Researcher: The target is dTDP-4-dehydrorhamnose 3,5-epimerase from Bacteroidota, with the sequence: MPYIETPLTGLWVFEPRIFEDERGYFYESFNMRQFQTETGIDRPFVQDNISFSQFGVLRGFHFQYEPAAQAKLVSSYQGAVWDVVVDLRPQSPTFGQSFQILISAENKKQLYVPRGFAHSFVVISPEGALFGYKCDNFYAPQYESGIRYDDPDLQIDWQVEESALIVSDKDKLLPSFAEVKEHLAQAL

The starting minibinder is: MKDQETLVKMFREFAEKYNLELEVKKEGNKTYVDLNTPEGIKRFILNDEKKTIREFVKLYRKYQKKQ

Modelled complex:
Amino acid sequence: MPYIETPLTGLWVFEPRIFEDERGYFYESFNMRQFQTETGIDRPFVQDNISFSQFGVLRGFHFQYEPAAQAKLVSSYQGAVWDVVVDLRPQSPTFGQSFQILISAENKKQLYVPRGFAHSFVVISPEGALFGYKCDNFYAPQYESGIRYDDPDLQIDWQVEESALIVSDKDKLLPSFAEVKEHLAQAL
Amino acid sequence: MKDQETLVKMFREFAEKYNLELEVKKEGNKTYVDLNTPEGIKRFILNDEKKTIREFVKLYRKYQKKQ
């Protein structure tokens, strides 16, 4: 069962089927028919992004507000990340809850992050991480926002001590969860 | 399974970077990494994923600070 829904509705973990022999391996990293059949989601992905980040780099939490909200299907092609998401859907019974997962080149797990979630990761592998994701909507900087990684209400356990984290100045200045809640309430 | 392979790879990368010897052992249901450090052999139990990640990061950070 390659796509398994988490307790956060619409958040899916993918474990691909791997075909291995003495030459190496093969797997379908994305098959749209399988995705649609197993998840019921029929929106296409329209943009693919790749980043490389060194050990200890934390990126996020990032999201885009409506009407530019993005769903993402995230993977690691080299190294390992501790991936963390937060449900920001105002009407969700799991609003404000987080989900955490190890994503690596070895486990080949992917996470489908629906629209209305904030996404982040921290690189835990010494070699760094080659991280990739598909988006179902385009980058729209005027709708871009986030939640700071050290938010006092979310209290995320990153598995990485604070002194080891490498966070950009931009990400250090992201709003608090309380500020995002206020903004979402005004949009309703 | 594959999460343990991730953890083993992380330890191998660390050991290789700092010229440390490493041994992976399986005993019953448990998988261990024994890392030969100047302070002696340190053992990690890979079955506890979160604890192992936290301990690994702390160790790796300690070696980075010596650079």

Modeller: All structures here are computed, and binding outcomes are judged from their interfaces rather than measured.

Researcher: The first trial is F56Y. The binder's F56, in helix 2, rests against target P126. What happens with tyrosine?

Modeller: Predicted binding is greatly reduced, so the starting sequence remains the working design. Y56 still meets P126, but in helix 1, binder M10 loses target S125 and P126, and binder E13 loses target E127. The added hydroxyl may disturb how both helices sit on this loop.

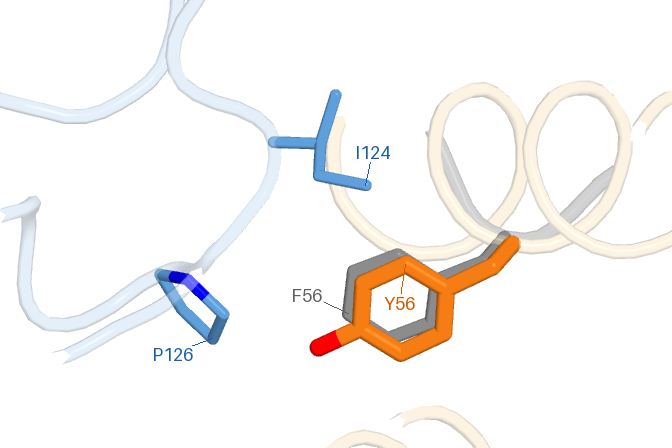
F56Y beside target I124 and P126, with the old side chain gray, the new one orange and target residues blue. Each close-up shows one of several predicted models, with close polar atoms joined by dashes; the text counts only contacts that most of the models share.

Researcher: What about T6L/K50L? In helix 1, T6 touches target L102 and hydrogen-bonds to S104. In helix 2, K50 lies against target W82 and Q159.

Modeller: The pair is predicted to weaken binding and is dropped. L6 contacts target A80, L102 and E106 but cannot make the S104 bond, while L50 keeps only W82. Binder D3 also loses its salt bridge to target K109. Lost polar contacts may be responsible, though neither mutation is isolated.

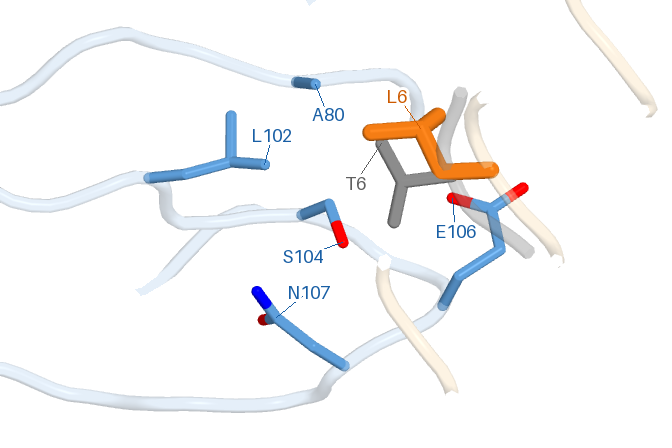
T6L among target A80, L102, S104, E106 and N107.

Researcher: F56L replaces the ring against target P126 with a smaller, branched side chain. How does it fare?

Modeller: Predicted binding is reduced, and F56 stays. Leucine makes no consistent target contact, suggesting it lacks the reach to cover the proline. Binder K9 also loses its salt bridge to target E127, and binder R61 its hydrogen bond to target S163.

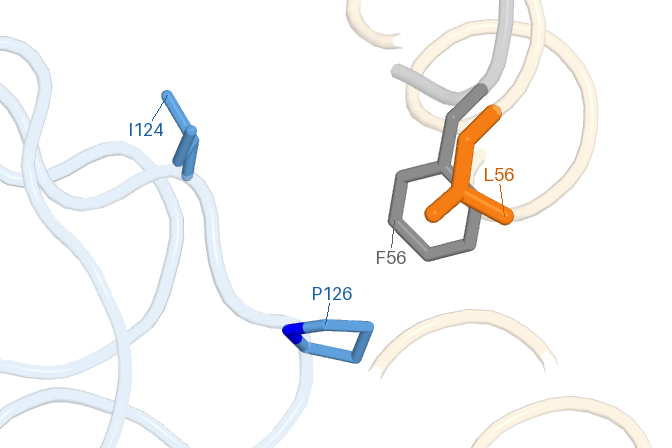
F56L near target I124 and P126.

Researcher: I53N/R61Y changes helix 2 twice. I53 nestles against target W82, I124 and Q159, while R61 bonds to the target's S163 backbone and touches A164. What follows?

Modeller: A large reduction in predicted binding, so neither is kept. The binder has no reliable placement from which to read contacts. Polar asparagine plausibly suits the hydrophobic W82 and I124 poorly, but R61Y could contribute too.

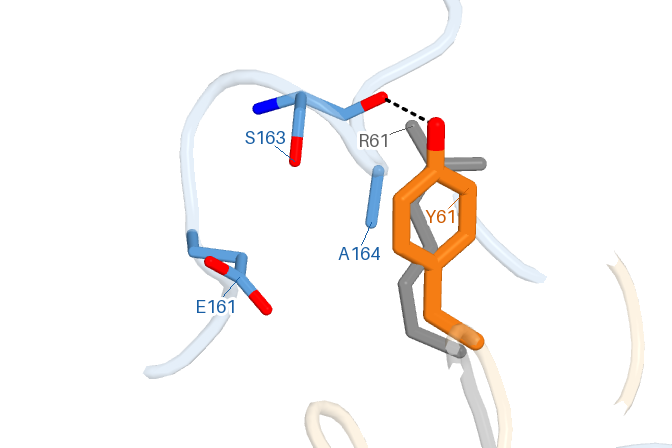
R61Y with target E161, S163 and A164.

Researcher: And K2H/T6V? K2, in the binder's opening loop, touches target N107, and T6 contacts target L102 and S104.

Modeller: These are predicted to weaken binding sharply and are discarded. Again the placement is too uncertain to interpret. Valine resembles threonine in shape but lacks the hydroxyl, so losing the S104 bond is a possible cause, inseparable here from the histidine's effect.

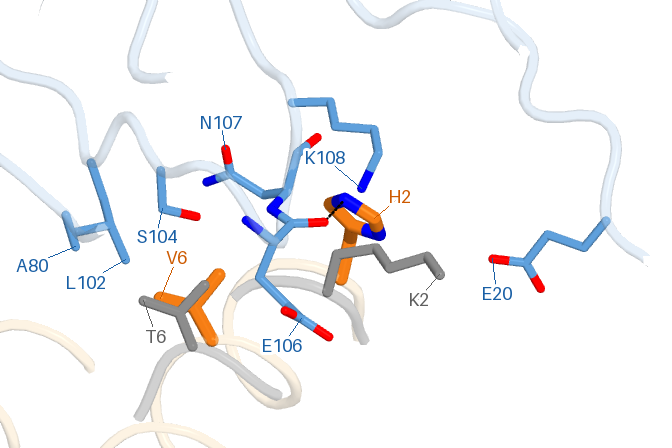
K2H/T6V with nearby target residues including L102, S104, E106 and N107.

Researcher: K2G removes the side chain that touches target N107. What does that do?

Modeller: Predicted binding is improved, and K2G enters the working design. Glycine only grazes target E106 and N107, so the contacts do not explain the gain. A smaller, more flexible residue might let the start of helix 1 settle more easily.

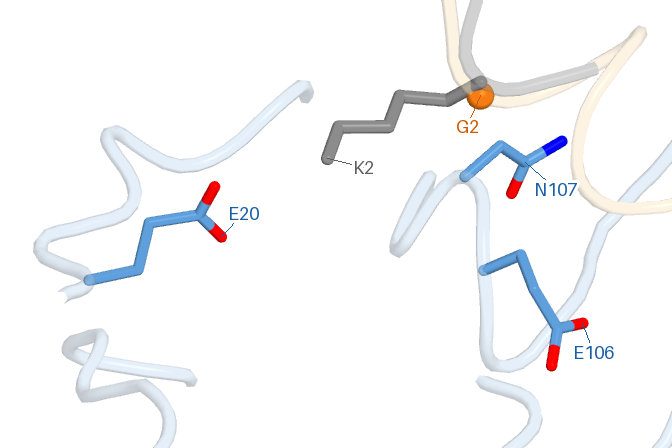
K2G with target E20, E106 and N107.

Researcher: Next is V57T, in helix 2, where valine sits against target F55 and V160. What is the result?

Modeller: It is predicted to strengthen binding and joins K2G in the working design. T57 keeps both contacts, adds target I124 and hydrogen-bonds to the target's Q159 backbone. Threonine probably suits the site because it preserves valine's branched shape while offering a hydroxyl to a nearby backbone group.

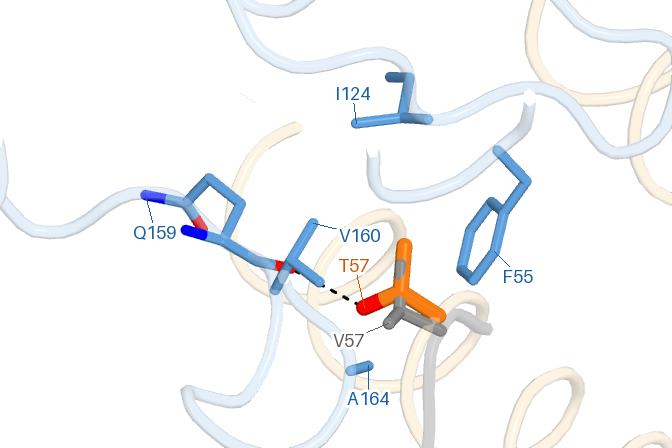
V57T among target F55, I124, Q159, V160 and A164.

Researcher: How about F14L/F56Y? F14, in helix 1, just brushes target P126, and F56 lies against it.

Modeller: Predicted binding is reduced, so both are set aside. L14 has no lasting target contact, Y56 keeps P126, and binder E13 loses its contact with that proline. Tyrosine is the likelier cause given its earlier result alone, but the effect of F14L is unresolved.

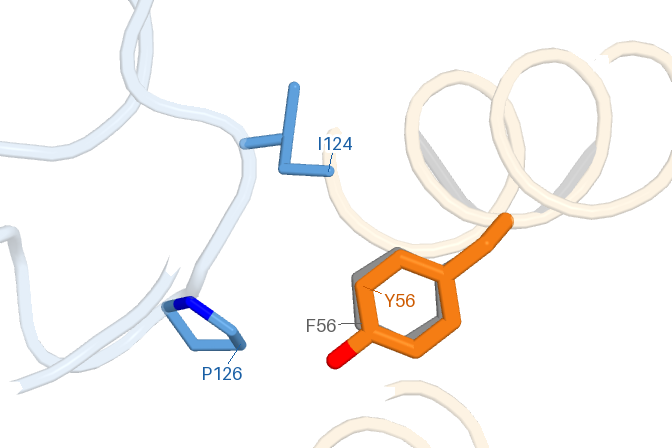
F56Y alongside target I124 and P126.

Researcher: T6I/I53V alters the threonine at target L102 and S104, and the isoleucine at target W82, I124 and Q159. How does it compare?

Modeller: Predicted binding is greatly reduced, and the working design stands. I6 touches target A80, S104 and E106, without the hydrogen bond or the L102 contact. The shorter V53 no longer reaches W82. Either loss could matter, and new contacts from binder E49 and R61 apparently do not compensate.

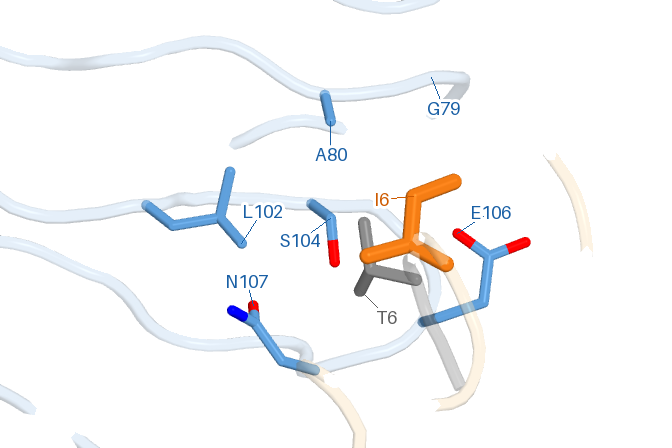
T6I with surrounding target residues including A80, L102, S104 and E106.

Researcher: Consider E13W/Y60I. In helix 1, E13 touches target P126 and bonds to the E127 backbone, close to that residue's negative charge. In helix 2, Y60 contacts target F55 and P126.

Modeller: Together they are predicted to weaken binding and are not retained. Both new side chains keep the same neighbours, and binder K58 gains a salt bridge to target E161. W13 removes the like-charge pairing but also the backbone bond. That lost bond, or the missing ring at position 60, may outweigh any relief from repulsion.

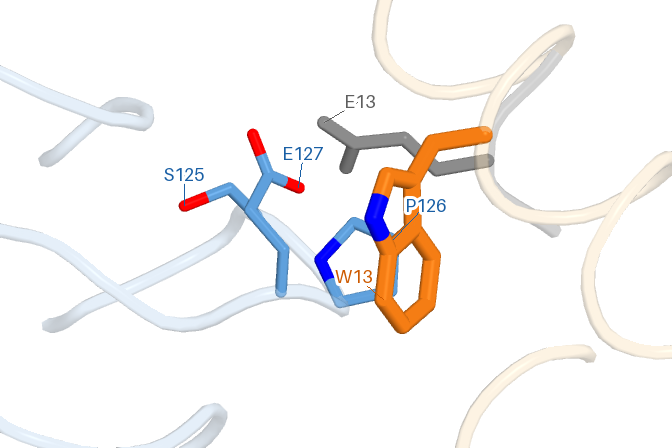
E13W beside target S125, P126 and E127.

Researcher: What of F14M/R61A? F14 skims target P126, and in the working design R61 touches only target A164.

Modeller: Predicted binding is improved, so the working design takes both. M14 remains at the fringe of P126, and A61 lightly brushes target F55 and A164. Binder K58 gains the salt bridge to target E161, while binder Q64 loses target F55. Less bulk may help the helices settle, but the contacts give no clear explanation, and neither mutation can be credited alone.

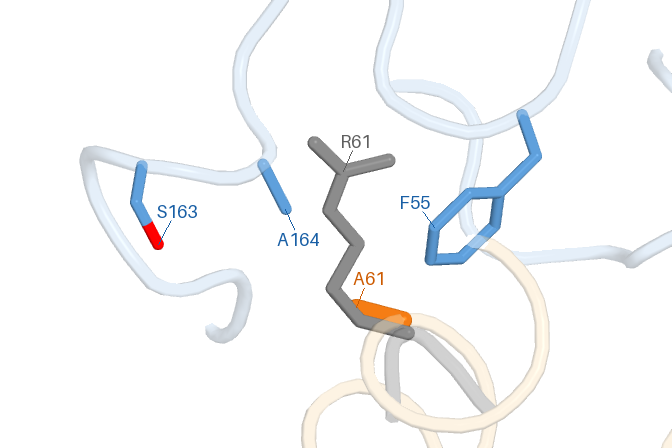
R61A with target F55, S163 and A164.

Researcher: K17R/Y60F pairs a helix 1 lysine that has no regular target contact with the tyrosine on target F55 and P126. What happens?

Modeller: Predicted binding is essentially unchanged, and neither is adopted. R17 hydrogen-bonds to the target's P126 backbone, and F60 keeps both of tyrosine's partners. The new bond may barely repay the cost of fixing a long, flexible side chain in place.

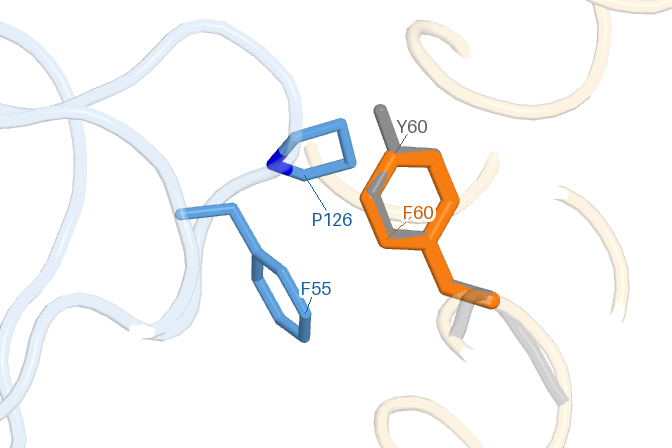
Y60F beside target F55 and P126.

Researcher: And Y60F alone, at that same contact with target F55 and P126?

Modeller: It also leaves predicted binding about the same, so Y60 stays. Phenylalanine preserves both contacts, suggesting the hydroxyl is dispensable. This also implies that K17R adds little in the paired trial.

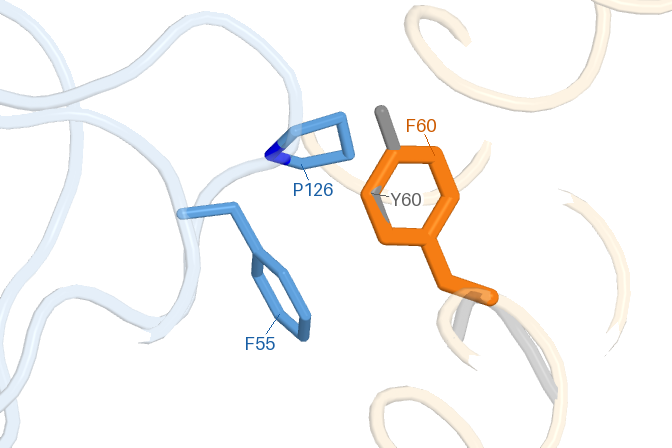
Y60F with target F55 and P126 nearby.

Researcher: F56W puts a larger ring where phenylalanine meets target P126. How does that go?

Modeller: Binding is predicted to weaken, and F56 is retained. W56 keeps P126 and bonds to the target's I124 backbone, but binder E13 loses its bond to the target's E127 backbone. Taken with tyrosine and leucine, this suggests a closely fitted site, where larger rings disturb helix 1 contacts and a smaller side chain falls short.

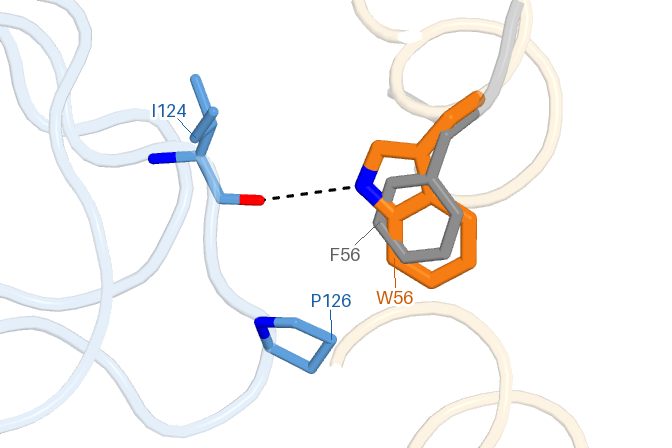
F56W next to target I124 and P126.

Researcher: What about K58R? This helix 2 lysine lies against target E161 and forms a salt bridge with it.

Modeller: There is no appreciable change in predicted binding, so K58 remains. Arginine keeps both the contact and the bridge, and either positive side chain seems to serve.

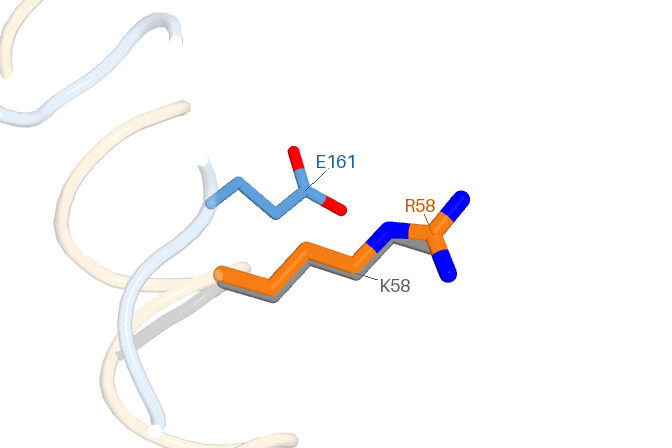
K58R beside target E161.

Researcher: In K9R/E49Q, K9 of helix 1 has a salt bridge to target E106, and E49 of helix 2 touches target L102. What is the outcome?

Modeller: Predicted binding stays roughly level, and the pair is not carried forward. R9 touches E106 without the bridge, and Q49 still meets L102. Neither that bridge nor the charge at position 49 appears essential, although opposing effects could cancel.

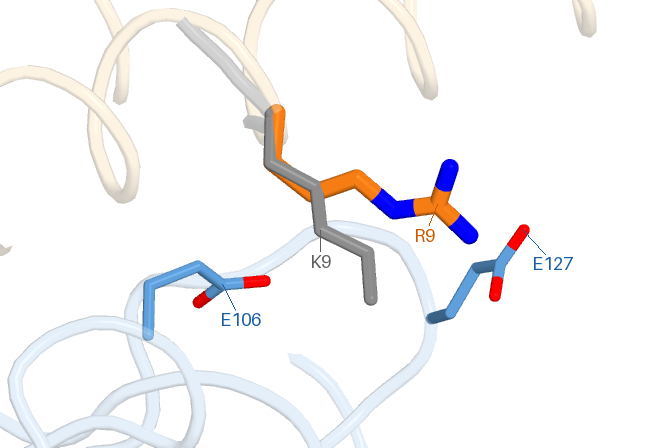
K9R near target E106 and E127.

Researcher: K58L puts an uncharged side chain in place of the lysine paired with target E161. What does it do?

Modeller: Predicted binding is about unchanged, and the working design keeps lysine. L58 touches E161 with no salt bridge. The bridge therefore seems to contribute little, perhaps because water competes for both charges, and it is unlikely to explain the gain from F14M/R61A.

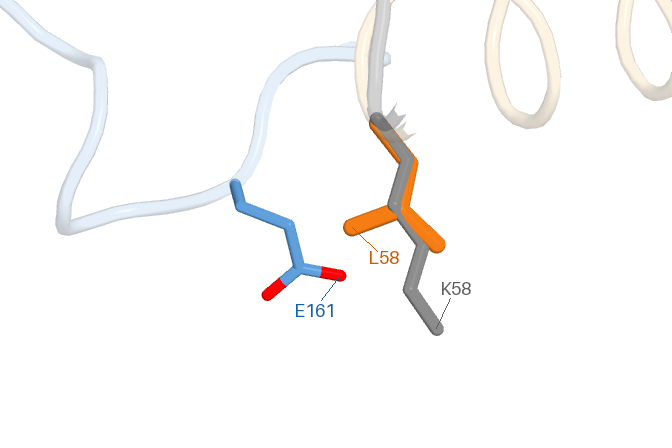
K58L next to target E161.

Researcher: Which design is best overall?

Modeller: The one carrying K2G/F14M/V57T/R61A. Its predicted binding is greatly improved over the start, and its interface is modelled with confidence. Its sequence is: MGDQETLVKMFREMAEKYNLELEVKKEGNKTYVDLNTPEGIKRFILNDEKKTIREFTKLYAKYQKKQ

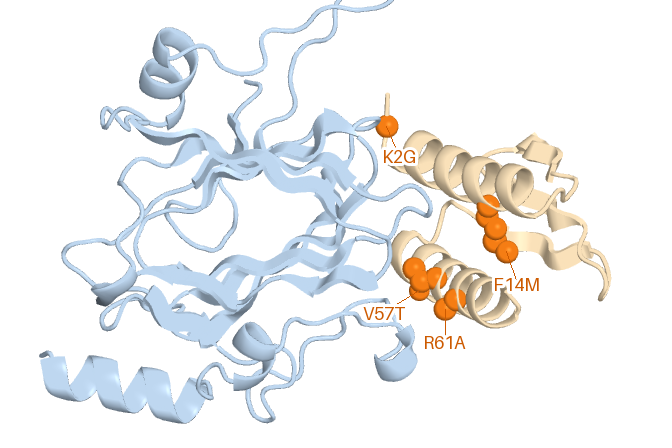
The final complex, with the target pale blue, the binder pale orange and side chains that differ from the start as orange spheres.

Researcher: What does this target want from a binder?

Modeller: The predictions favor closely fitted hydrophobic contacts supported by well-placed hydrogen bonds. Binder M10, F56 and Y60 gather around target P126. Position 56 prefers phenylalanine to tyrosine, leucine or tryptophan, while position 60 accepts tyrosine or phenylalanine. Position 57 favors threonine, which fits against target F55, I124 and V160 while bonding to the Q159 backbone.

Paired mutations suggest, less directly, keeping binder I53 against target W82 and I124, binder T6 bonded to target S104, and binder E13 bonded to the target's E127 backbone. At the binder's edges, the predictions favor glycine at 2, and methionine at 14 together with alanine at 61, while position 58 needs no charge.

They argue against resizing the side chain at 56, making 53 shorter or polar, or trading the hydroxyl at 6 for a purely hydrophobic group. An extra hydrogen bond or salt bridge does not by itself ensure stronger predicted binding.